# Residue replacements in a nanobody against an HPr family phosphocarrier protein

The target is the HPr family phosphocarrier protein from an unclassified Arthrobacter, possibly one domain of it.

Target sequence: MYTRKATVAASVGLHARPAAVFVRAVNQTGLPVTLTKDGTAIVDGRSLLEVMSADFRHGTVVEIAVGTCDADEKAIRKAVDHLADLLHTDLTDPS

Starting nanobody, numbered sequentially from its first residue: QVQLVESGGGLVQTGGSLRLSCAASGRTSSIISQGWFRQAPGKEREFVSSIDVSDGSTFYANSVKGRFTISRDNAKNTVYLQMNSLKAEDTAVYYCAALVRVLLPNGAVTLEVYWGQGTQVTVSS

Folding the sequences together gives this model.
């Protein structure tokens, strides 16, 4: 199973606009992306309410994974890598 | 700007059912999604379920999938949580939450989560 750890770079954390930008990117993958941080429950990355409520603060190390699905392994790896790279940005530019 | 009132909690035996309601009032047109969280004694608040207002997409914590169903009455700005096949580990205070678009004084738009006061659900064997 392919997973990546990434550190939340956005100064406000995954809240408000940064959270909305990230969750939109998750939903654009079409994959059941999950997020976790140390010792917490698995968060569905497709749910903005859930992501904001999990309080992923600036500097938090988040593990990005994909739940059970039929997607091919290369597509999963590409999506996870993209989302990890996105977490390393400020997430304030909706480019 | 948004007030949330939960109802429907109570005592029920293992295997039983309850239906929770959460009525929203105030600036309800700004609500993006509504959902449920719960907190058991000595544990952190955890996500249970949510529903997006725009397209009706639903989300569930793994521990409740297949047993709980969230729905929304758009006209009343009210969400429901139908809880079936209840287990002792479902005992908690259940909180309604709403994700709301908020306009700041400087004209910028942000997002905030509003919470209800909670309703107790107790599942006994």
């Amino acid at each position: 199973m392919y997973t990546r750890k990434a550190t939340v770079a956005a100064s406000v954390g995954l809240h408000a606009r940064p959270a909305a930008v990230f969750v939109r990117a998750v939903n654009q993958t079409g994959l059941p992306v999950t997020l976790t941080k140390d010792g917490t429950a698995i968060v569905d990355g497709r749910s903005l309410l859930e992501v904001m409520s999990a309080d992923f603060r600036h500097g938090t190390v988040v593990e990005i994974a994909v739940g059970t699905c039929d997607a091919d392994e290369k597509a999963i790896r590409k999506a996870v890598d993209h989302l990890a790279d996105l977490l390393h940005t400020d997430l304030t530019d909706p480019s | 700007q948004v007030q949330l009132v939960e109802s429907g909690g109570g005592l029920v035996q293992t295997g039983g059912s309850l239906r929770l309601s959460c009525a929203a009032s105030g600036r309800t047109s700004s609500i993006i999604s509504q959902g449920w969280f719960r907190q058991a004694p000595g544990k952190e608040r955890e996500f249970v379920s949510s529903i997006d207002v725009s397209d009706g997409s639903t989300f569930y914590a793994n521990s409740v999938k297949g047993r709980f169903t969230i729905s929304r009455d758009n006209a009343k700005n009210t969400v429901y949580l139908q809880m079936n096949s209840l287990k002792a580990e479902d005992t908690a205070v259940y909180y309604c939450a709403a994700l709301v678009r908020v306009l700041l004084p400087n004209g910028a738009v942000t997002l905030e989560v509003y919470w209800g006061q909670g309703t107790q659900v107790t599942v006994s064997s």

All structures and binding outcomes below were computed, not measured, and may be wrong.

## L99Y and L111E

The first step made two replacements in the third binding loop (CDR3), L99Y and L111E. The pair came out far behind the starting design in the prediction, so the start was kept. There, the binder's Leu99 lay against the target's Leu48, Leu49 and Met52, while its Leu111 touched Ala16 and Met52. The model could not place the variant reliably, so its new contacts are unknown. A likely reason is that both replacements brought polarity, and Glu111 a full charge, to an oily surface.

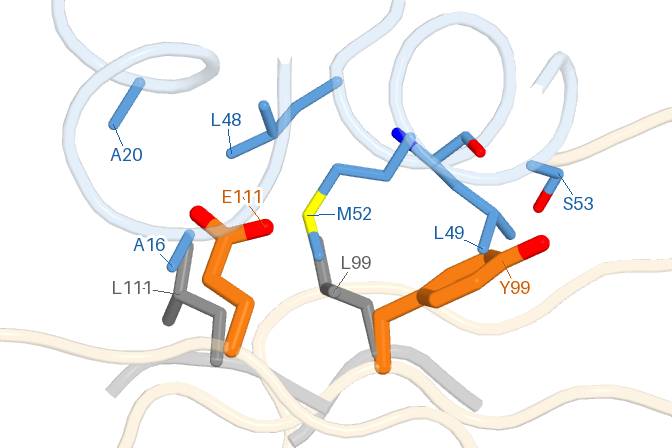
Close-up of L99Y and L111E laid onto the earlier pose, with old side chains gray, new ones orange and target residues blue, including Leu48, Leu49 and Met52. In every panel, a dashed line is a polar contact in that particular model; some don't hold up in repeat predictions, and the text doesn't count them.

## S33Y and V113Y

The next step joined S33Y, in the first binding loop (CDR1), to V113Y in CDR3. It was predicted to bind much worse than the starting design, which remained the best design so far. Ser33 had only brushed the target's Leu49, and Val113 had packed against that same leucine. No dependable pose was found for the variant. Two large tyrosines replaced small side chains near one target residue, so crowding is a plausible cause, though either could be responsible.

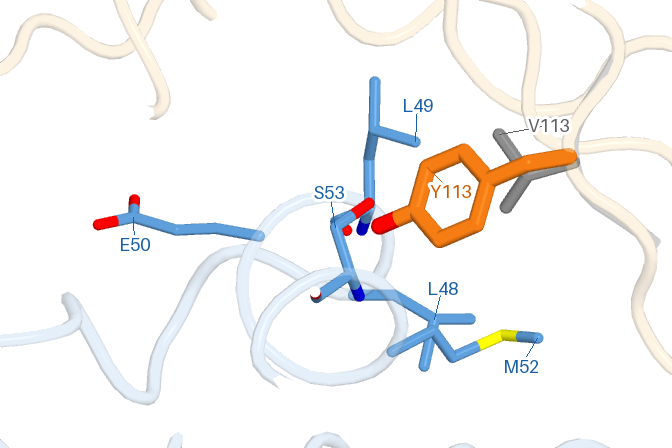
Close-up of V113Y laid onto the earlier pose, near the target's Leu48, Leu49, Glu50, Met52 and Ser53.

## Q34M and F59K

This step combined Q34M in CDR1 with F59K in the second binding loop (CDR2). It came out ahead of the starting design in the prediction, and both replacements were carried forward. Met34, like Gln34 before it, made only slight contact with the target's Leu49. At position 59 the change was larger: Phe59 had packed on Asp44, Arg46 and Ser47, whereas Lys59 kept Asp44 and formed salt bridges with Asp44 and Glu50. Opposite charges probably helped there, but the gain cannot be divided between the two replacements. Elsewhere, the binder's Val113 gained contact with Met52, while Leu111 lost Ala16.

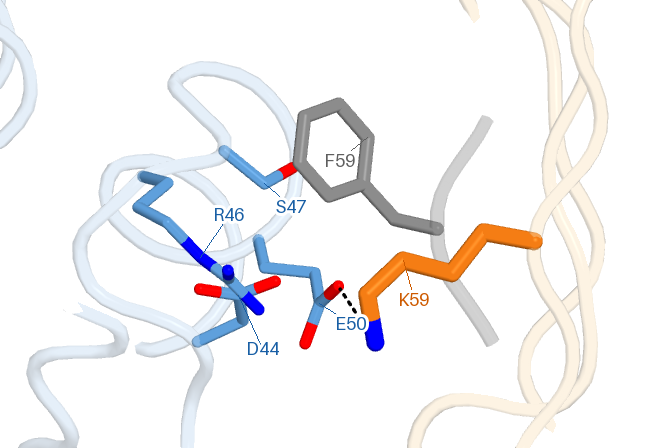
Close-up of F59K with the target's Asp44, Arg46, Ser47 and Glu50.

## G35Y and L111M

G35Y in CDR1 was tried together with L111M in CDR3. By the model, this variant was far less likely to bind, and the best design so far stood unchanged. Gly35 had just reached the target's Leu49, and Leu111 had packed on Leu48 and Met52. The variant had no trustworthy pose to compare. Methionine is also oily, so lost polarity matching is not an obvious explanation at position 111; the bulk of Tyr35 in place of a glycine may have mattered more, but the pair does not settle it.

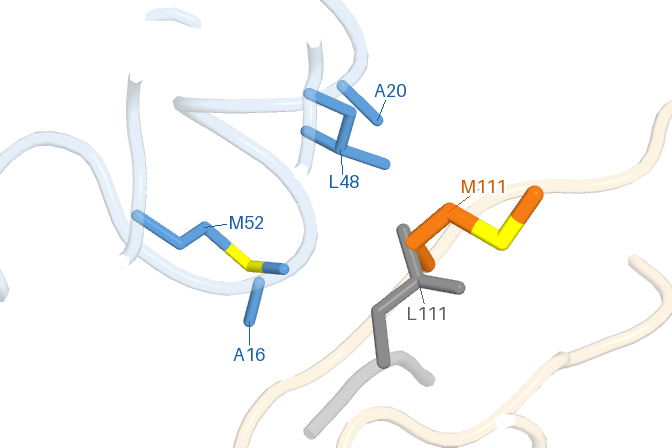
Close-up of L111M with the target's Ala16, Ala20, Leu48 and Met52.

## S33D and K59G

Here S33D in CDR1 accompanied K59G in CDR2. The pair was predicted to be very harmful, and neither replacement was kept. Lys59 had touched the target's Asp44 and held salt bridges with Asp44 and Glu50. Glycine has no side chain with which to replace them, and Asp33 added a negative charge close to the modest contact that Ser33 made with Leu49. Loss of the lysine's charge is a reasonable suspect, although the binding pose was too uncertain to show what took its place.

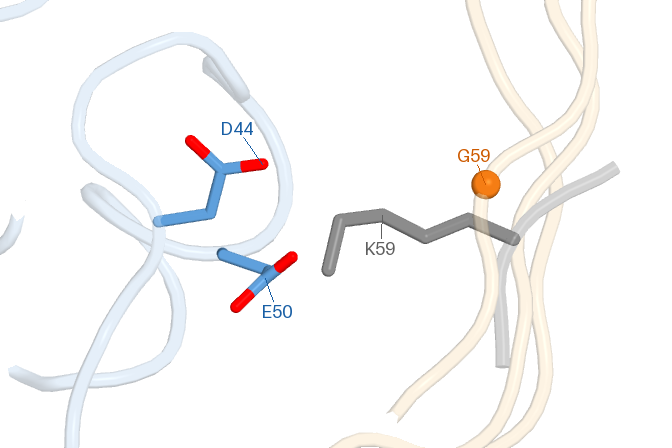
Close-up of K59G with the target's Asp44 and Glu50.

## S33R and L111K

Two positively charged residues came next, S33R in CDR1 and L111K in CDR3. They were predicted to impair binding severely, leaving the best design so far as it was. Before the step, Ser33 made light contact with the target's Leu49, and Leu111 packed on Leu48 and Met52. The model gave no firm position for the altered binder. Placing a charged lysine where leucine had met oily side chains probably cost favorable packing, with Arg33 a possible further burden.

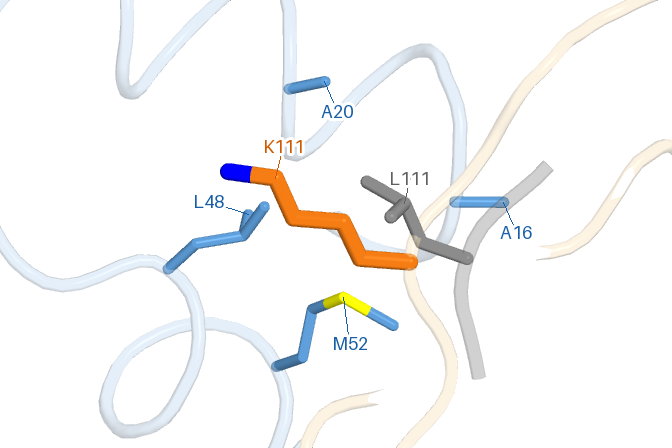
Close-up of L111K laid onto the earlier pose, near the target's Ala16, Ala20, Leu48 and Met52.

## L99R and E112A

This step changed two CDR3 positions, L99R and E112A. It fell far behind in the prediction, and the earlier residues were retained. Leu99 had been packing on the target's Leu48 and Leu49, while Glu112 had only a marginal contact with Met52. With no credible pose for the variant, the fate of these contacts cannot be read directly. Arginine's charge was probably a poor match for the two leucines; the part played by Ala112 remains open.

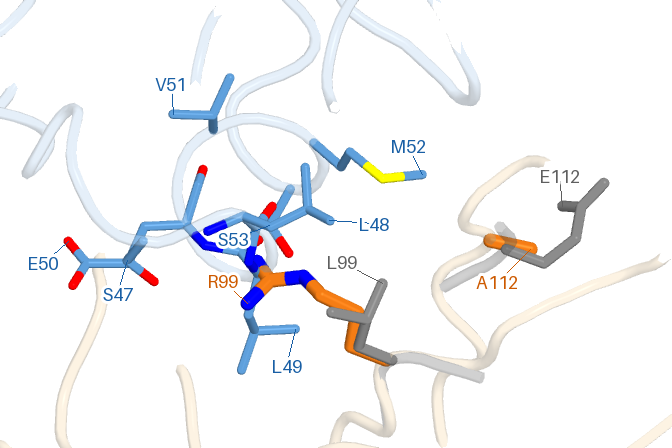
Close-up of L99R and E112A laid onto the earlier pose, near target residues including Leu48, Leu49 and Met52.

## K59F and V113I

K59F returned CDR2 position 59 to its starting residue, while V113I altered CDR3. Together they were predicted to improve binding, and both entered the best design so far. Phe59 gave up the lysine's salt bridges but regained packing on the target's Arg46 and Ser47 alongside Asp44. Ile113 kept Leu49 and Met52 and added Ser53. Isoleucine's slightly larger oily side chain may have filled the site better than valine. Leu111 also recovered Ala16, while Glu44 lost Thr40 and Trp115 lost Ser53. Which replacement drove the improvement is unresolved.

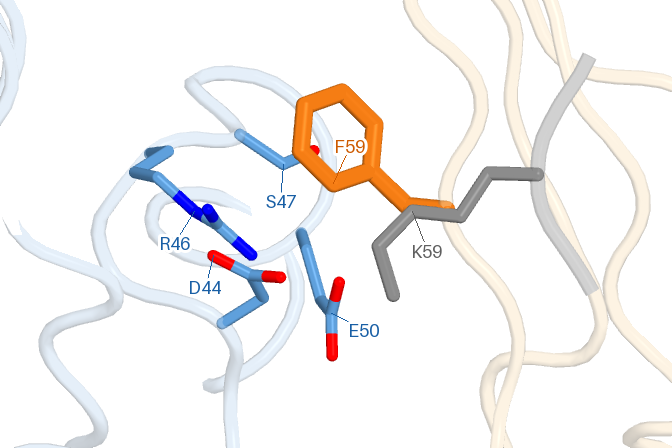
Close-up of K59F with the target's Asp44, Arg46, Ser47 and Glu50.

## I32Y and L99D

I32Y in CDR1 was paired with L99D in CDR3. The variant was predicted to bind much worse, so Ile32 and Leu99 stayed. Ile32 had no steady contact with the target, yet Tyr32 formed hydrogen bonds with Asp44 and Glu50. Asp99 hydrogen-bonded to Ser47 and to the backbone of Leu49, and packed on both residues, but lost Leu99's contacts with Leu48 and Met52. The binder also settled in a different pose. The new polar contacts apparently did not make up for the lost oily packing.

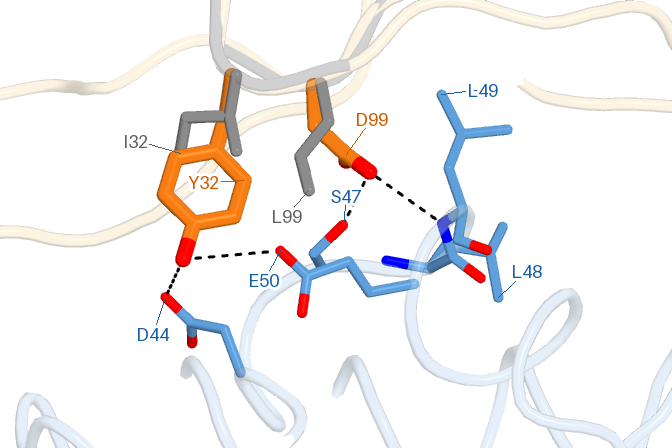
Close-up of I32Y and L99D, with the old binder laid onto the new pose, near the target's Asp44, Ser47, Leu48, Leu49 and Glu50.

## G35L and T110I

This step introduced two oily residues, G35L in CDR1 and T110I in CDR3. By the model, binding became much less likely, and the best design so far was left intact. Gly35 had made a slight contact with the target's Leu49, and Thr110 an equally minor one with Ala16. The variant could not be docked with confidence. The added bulk at a glycine position may have disturbed the fit, but Ile110 could also have contributed.

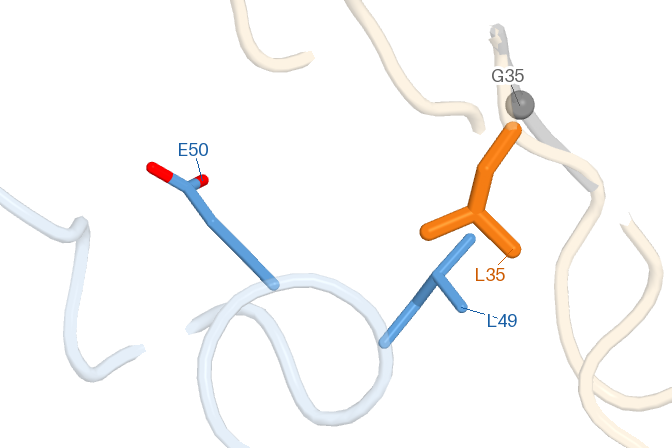
Close-up of G35L laid onto the earlier pose, near the target's Leu49 and Glu50.

## F59L and I113F

F59L in CDR2 and I113F in CDR3 were introduced together. The result lay far behind in the prediction, and Phe59 and Ile113 were retained. Phe59 had packed on the target's Asp44, Arg46 and Ser47; Ile113 had covered Leu49, Met52 and Ser53. The variant's pose was unreliable. Leucine lacks phenylalanine's aromatic ring, while Phe113 is bulkier than isoleucine, so a poorer fit at either site could account for the result.

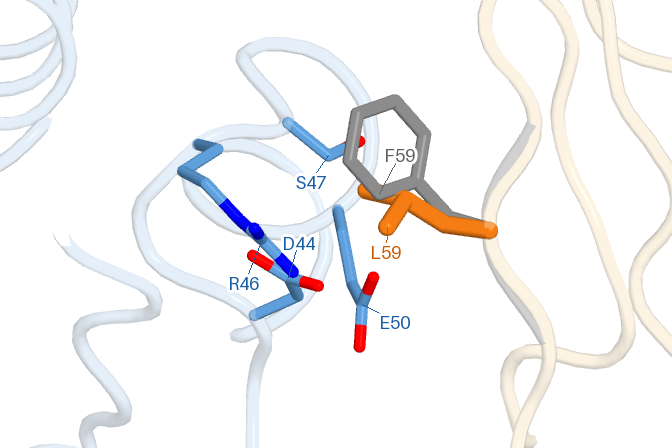
Close-up of F59L laid onto the earlier pose, near the target's Asp44, Arg46, Ser47 and Glu50.

## S50N and L99Y

S50N in CDR2 was combined with L99Y in CDR3. This was predicted to be strongly harmful, and the best design so far did not change. Ser50 had made small contacts with the target's Ser47 and Leu49, whereas Leu99 had packed on Leu48, Leu49 and Met52. No secure pose emerged for the new pair. Both side chains were larger than those they replaced, so crowding is possible, but the separate effects cannot be known.

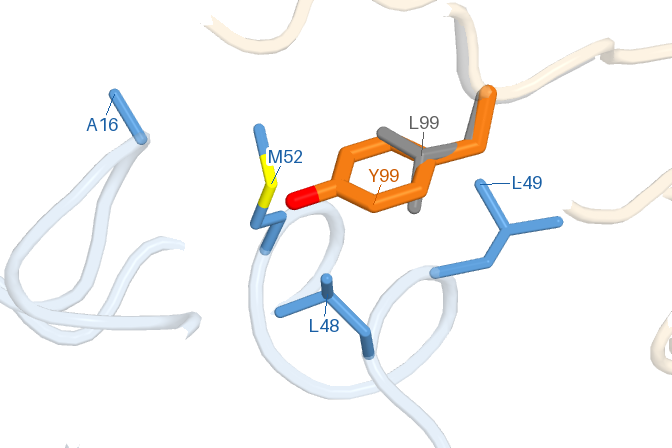
Close-up of L99Y laid onto the earlier pose, near the target's Ala16, Leu48, Leu49 and Met52.

## S57R and L111Y

S57R in CDR2 and L111Y in CDR3 formed the next pair. The variant came out ahead in the prediction, and both replacements were carried forward. Ser57 had made no steady contact; Arg57 hydrogen-bonded to the target's Asn27 and to the backbone of Arg46. Tyr111 kept Leu111's packing on Ala16 and Met52 and extended it to Arg17, Ala20 and Leu48. Tyrosine's larger, aromatic side chain plausibly explains the wider packing, though the two contributions were not separated.

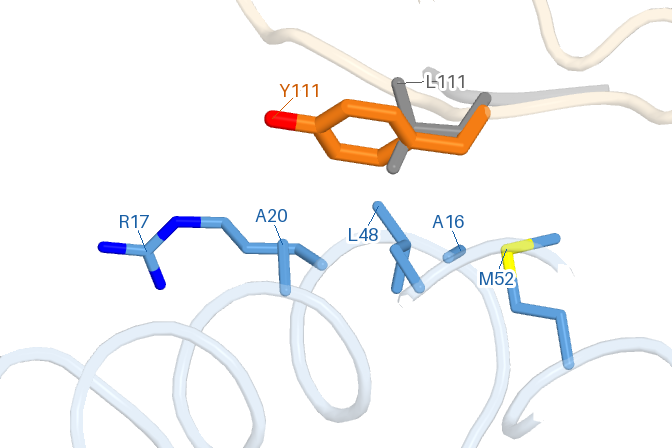
Close-up of L111Y with the target's Ala16, Arg17, Ala20, Leu48 and Met52.

## M34I and R57S

M34I in CDR1 was tested with R57S, which restored the starting serine in CDR2. The pair was predicted to bind worse, so Met34 and Arg57 remained. Ile34 kept the same faint contact with the target's Leu49 as Met34. Ser57, by contrast, lost the hydrogen bonds to Asn27 and the backbone of Arg46. Losing the longer, polar arginine is the more visible explanation, although a contribution from Ile34 cannot be excluded.

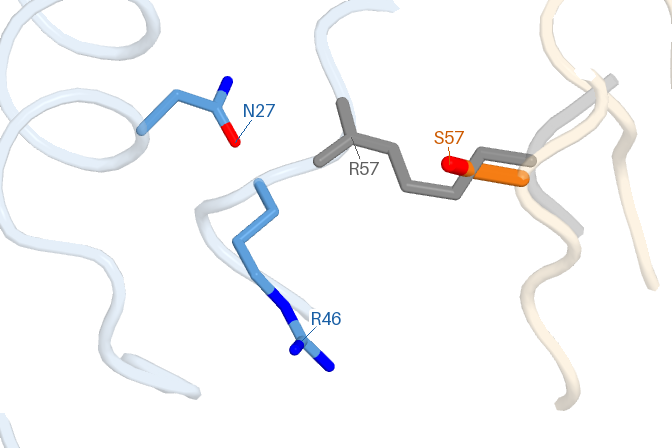
Close-up of R57S with the target's Asn27 and Arg46.

## Y111Q and E112Q

Two neighboring CDR3 residues became glutamine through Y111Q and E112Q. Together they were predicted to weaken binding greatly, and neither was adopted. Tyr111 had packed on the target's Ala16, Arg17, Ala20, Leu48 and Met52; Gln111 kept only Leu48. Glu112's slight contact with Met52 also disappeared. The loss of tyrosine's aromatic surface probably mattered, but the replacement at position 112 was not tested alone.

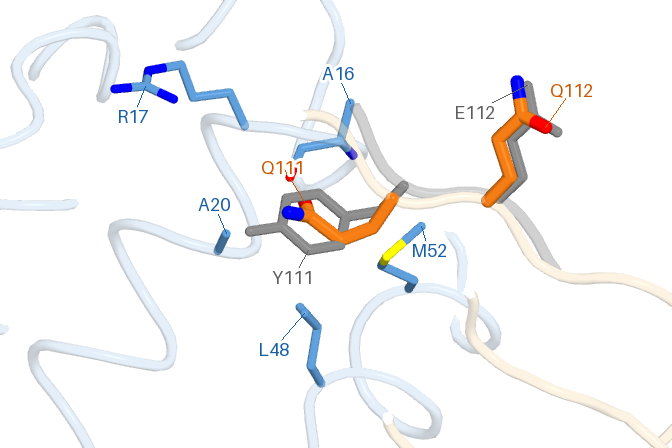
Close-up of Y111Q and E112Q with the target's Ala16, Arg17, Ala20, Leu48 and Met52.

## R101T and P105G

R101T and P105G both altered CDR3. They were predicted to be harmless together, with binding about the same, and the best design so far was kept. Neither Arg101 nor Pro105 had a steady contact with the target, and neither Thr101 nor Gly105 gained one. The unchanged contacts at these positions fit the unchanged prediction.

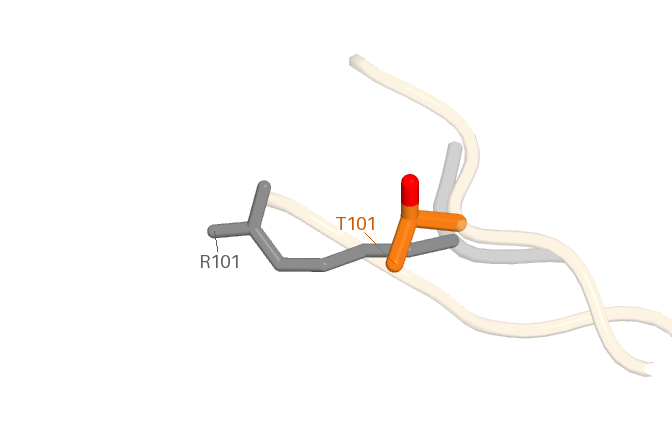
Close-up of R101T, with no target residue close enough to be drawn.

## The overall best design

The overall best design was the one formed by S57R and L111Y. Relative to the start it carried Q34M, S57R, L111Y and V113I, with Phe59 back in place, and it was predicted to bind far better.

Overall best sequence: QVQLVESGGGLVQTGGSLRLSCAASGRTSSIISMGWFRQAPGKEREFVSSIDVSDGRTFYANSVKGRFTISRDNAKNTVYLQMNSLKAEDTAVYYCAALVRVLLPNGAVTYEIYWGQGTQVTVSS

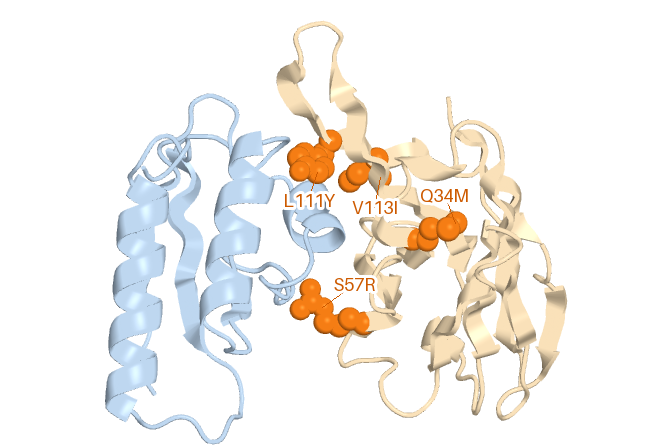
The whole final complex, with the target pale blue, the binder pale orange and the side chains that differ from the start shown as orange spheres.

## What this target wants from a binder

The predictions favored an oily center with polar contacts at its edge. Binder position 99 met the target's Leu48, Leu49 and Met52 and favored leucine; tyrosine, arginine and aspartate all appeared in much weaker variants, always with a second replacement. Position 113 favored a compact oily residue, with isoleucine in the best design, while tyrosine and phenylalanine appeared in failed pairs. At position 111, tyrosine offered the broadest packing; glutamate, lysine, methionine and glutamine all came in poorly predicted pairs.

Position 59 accepted phenylalanine or lysine in improving steps, whereas glycine and leucine accompanied large losses. Arginine at position 57 suited Asn27 and the backbone of Arg46, and the prediction fell when it was removed alongside M34I. Framework residues Phe37, against Leu49 and Ser53, and Phe47, against Glu50, completed the interface but were never varied.

The predictions advise caution with bulk at Gly35 and with tyrosine, aspartate or arginine at Ser33, though every such test included another replacement. Polar or charged residues facing Leu48, Leu49 and Met52 also seem best avoided. Positions 101 and 105, away from the target, appeared more tolerant.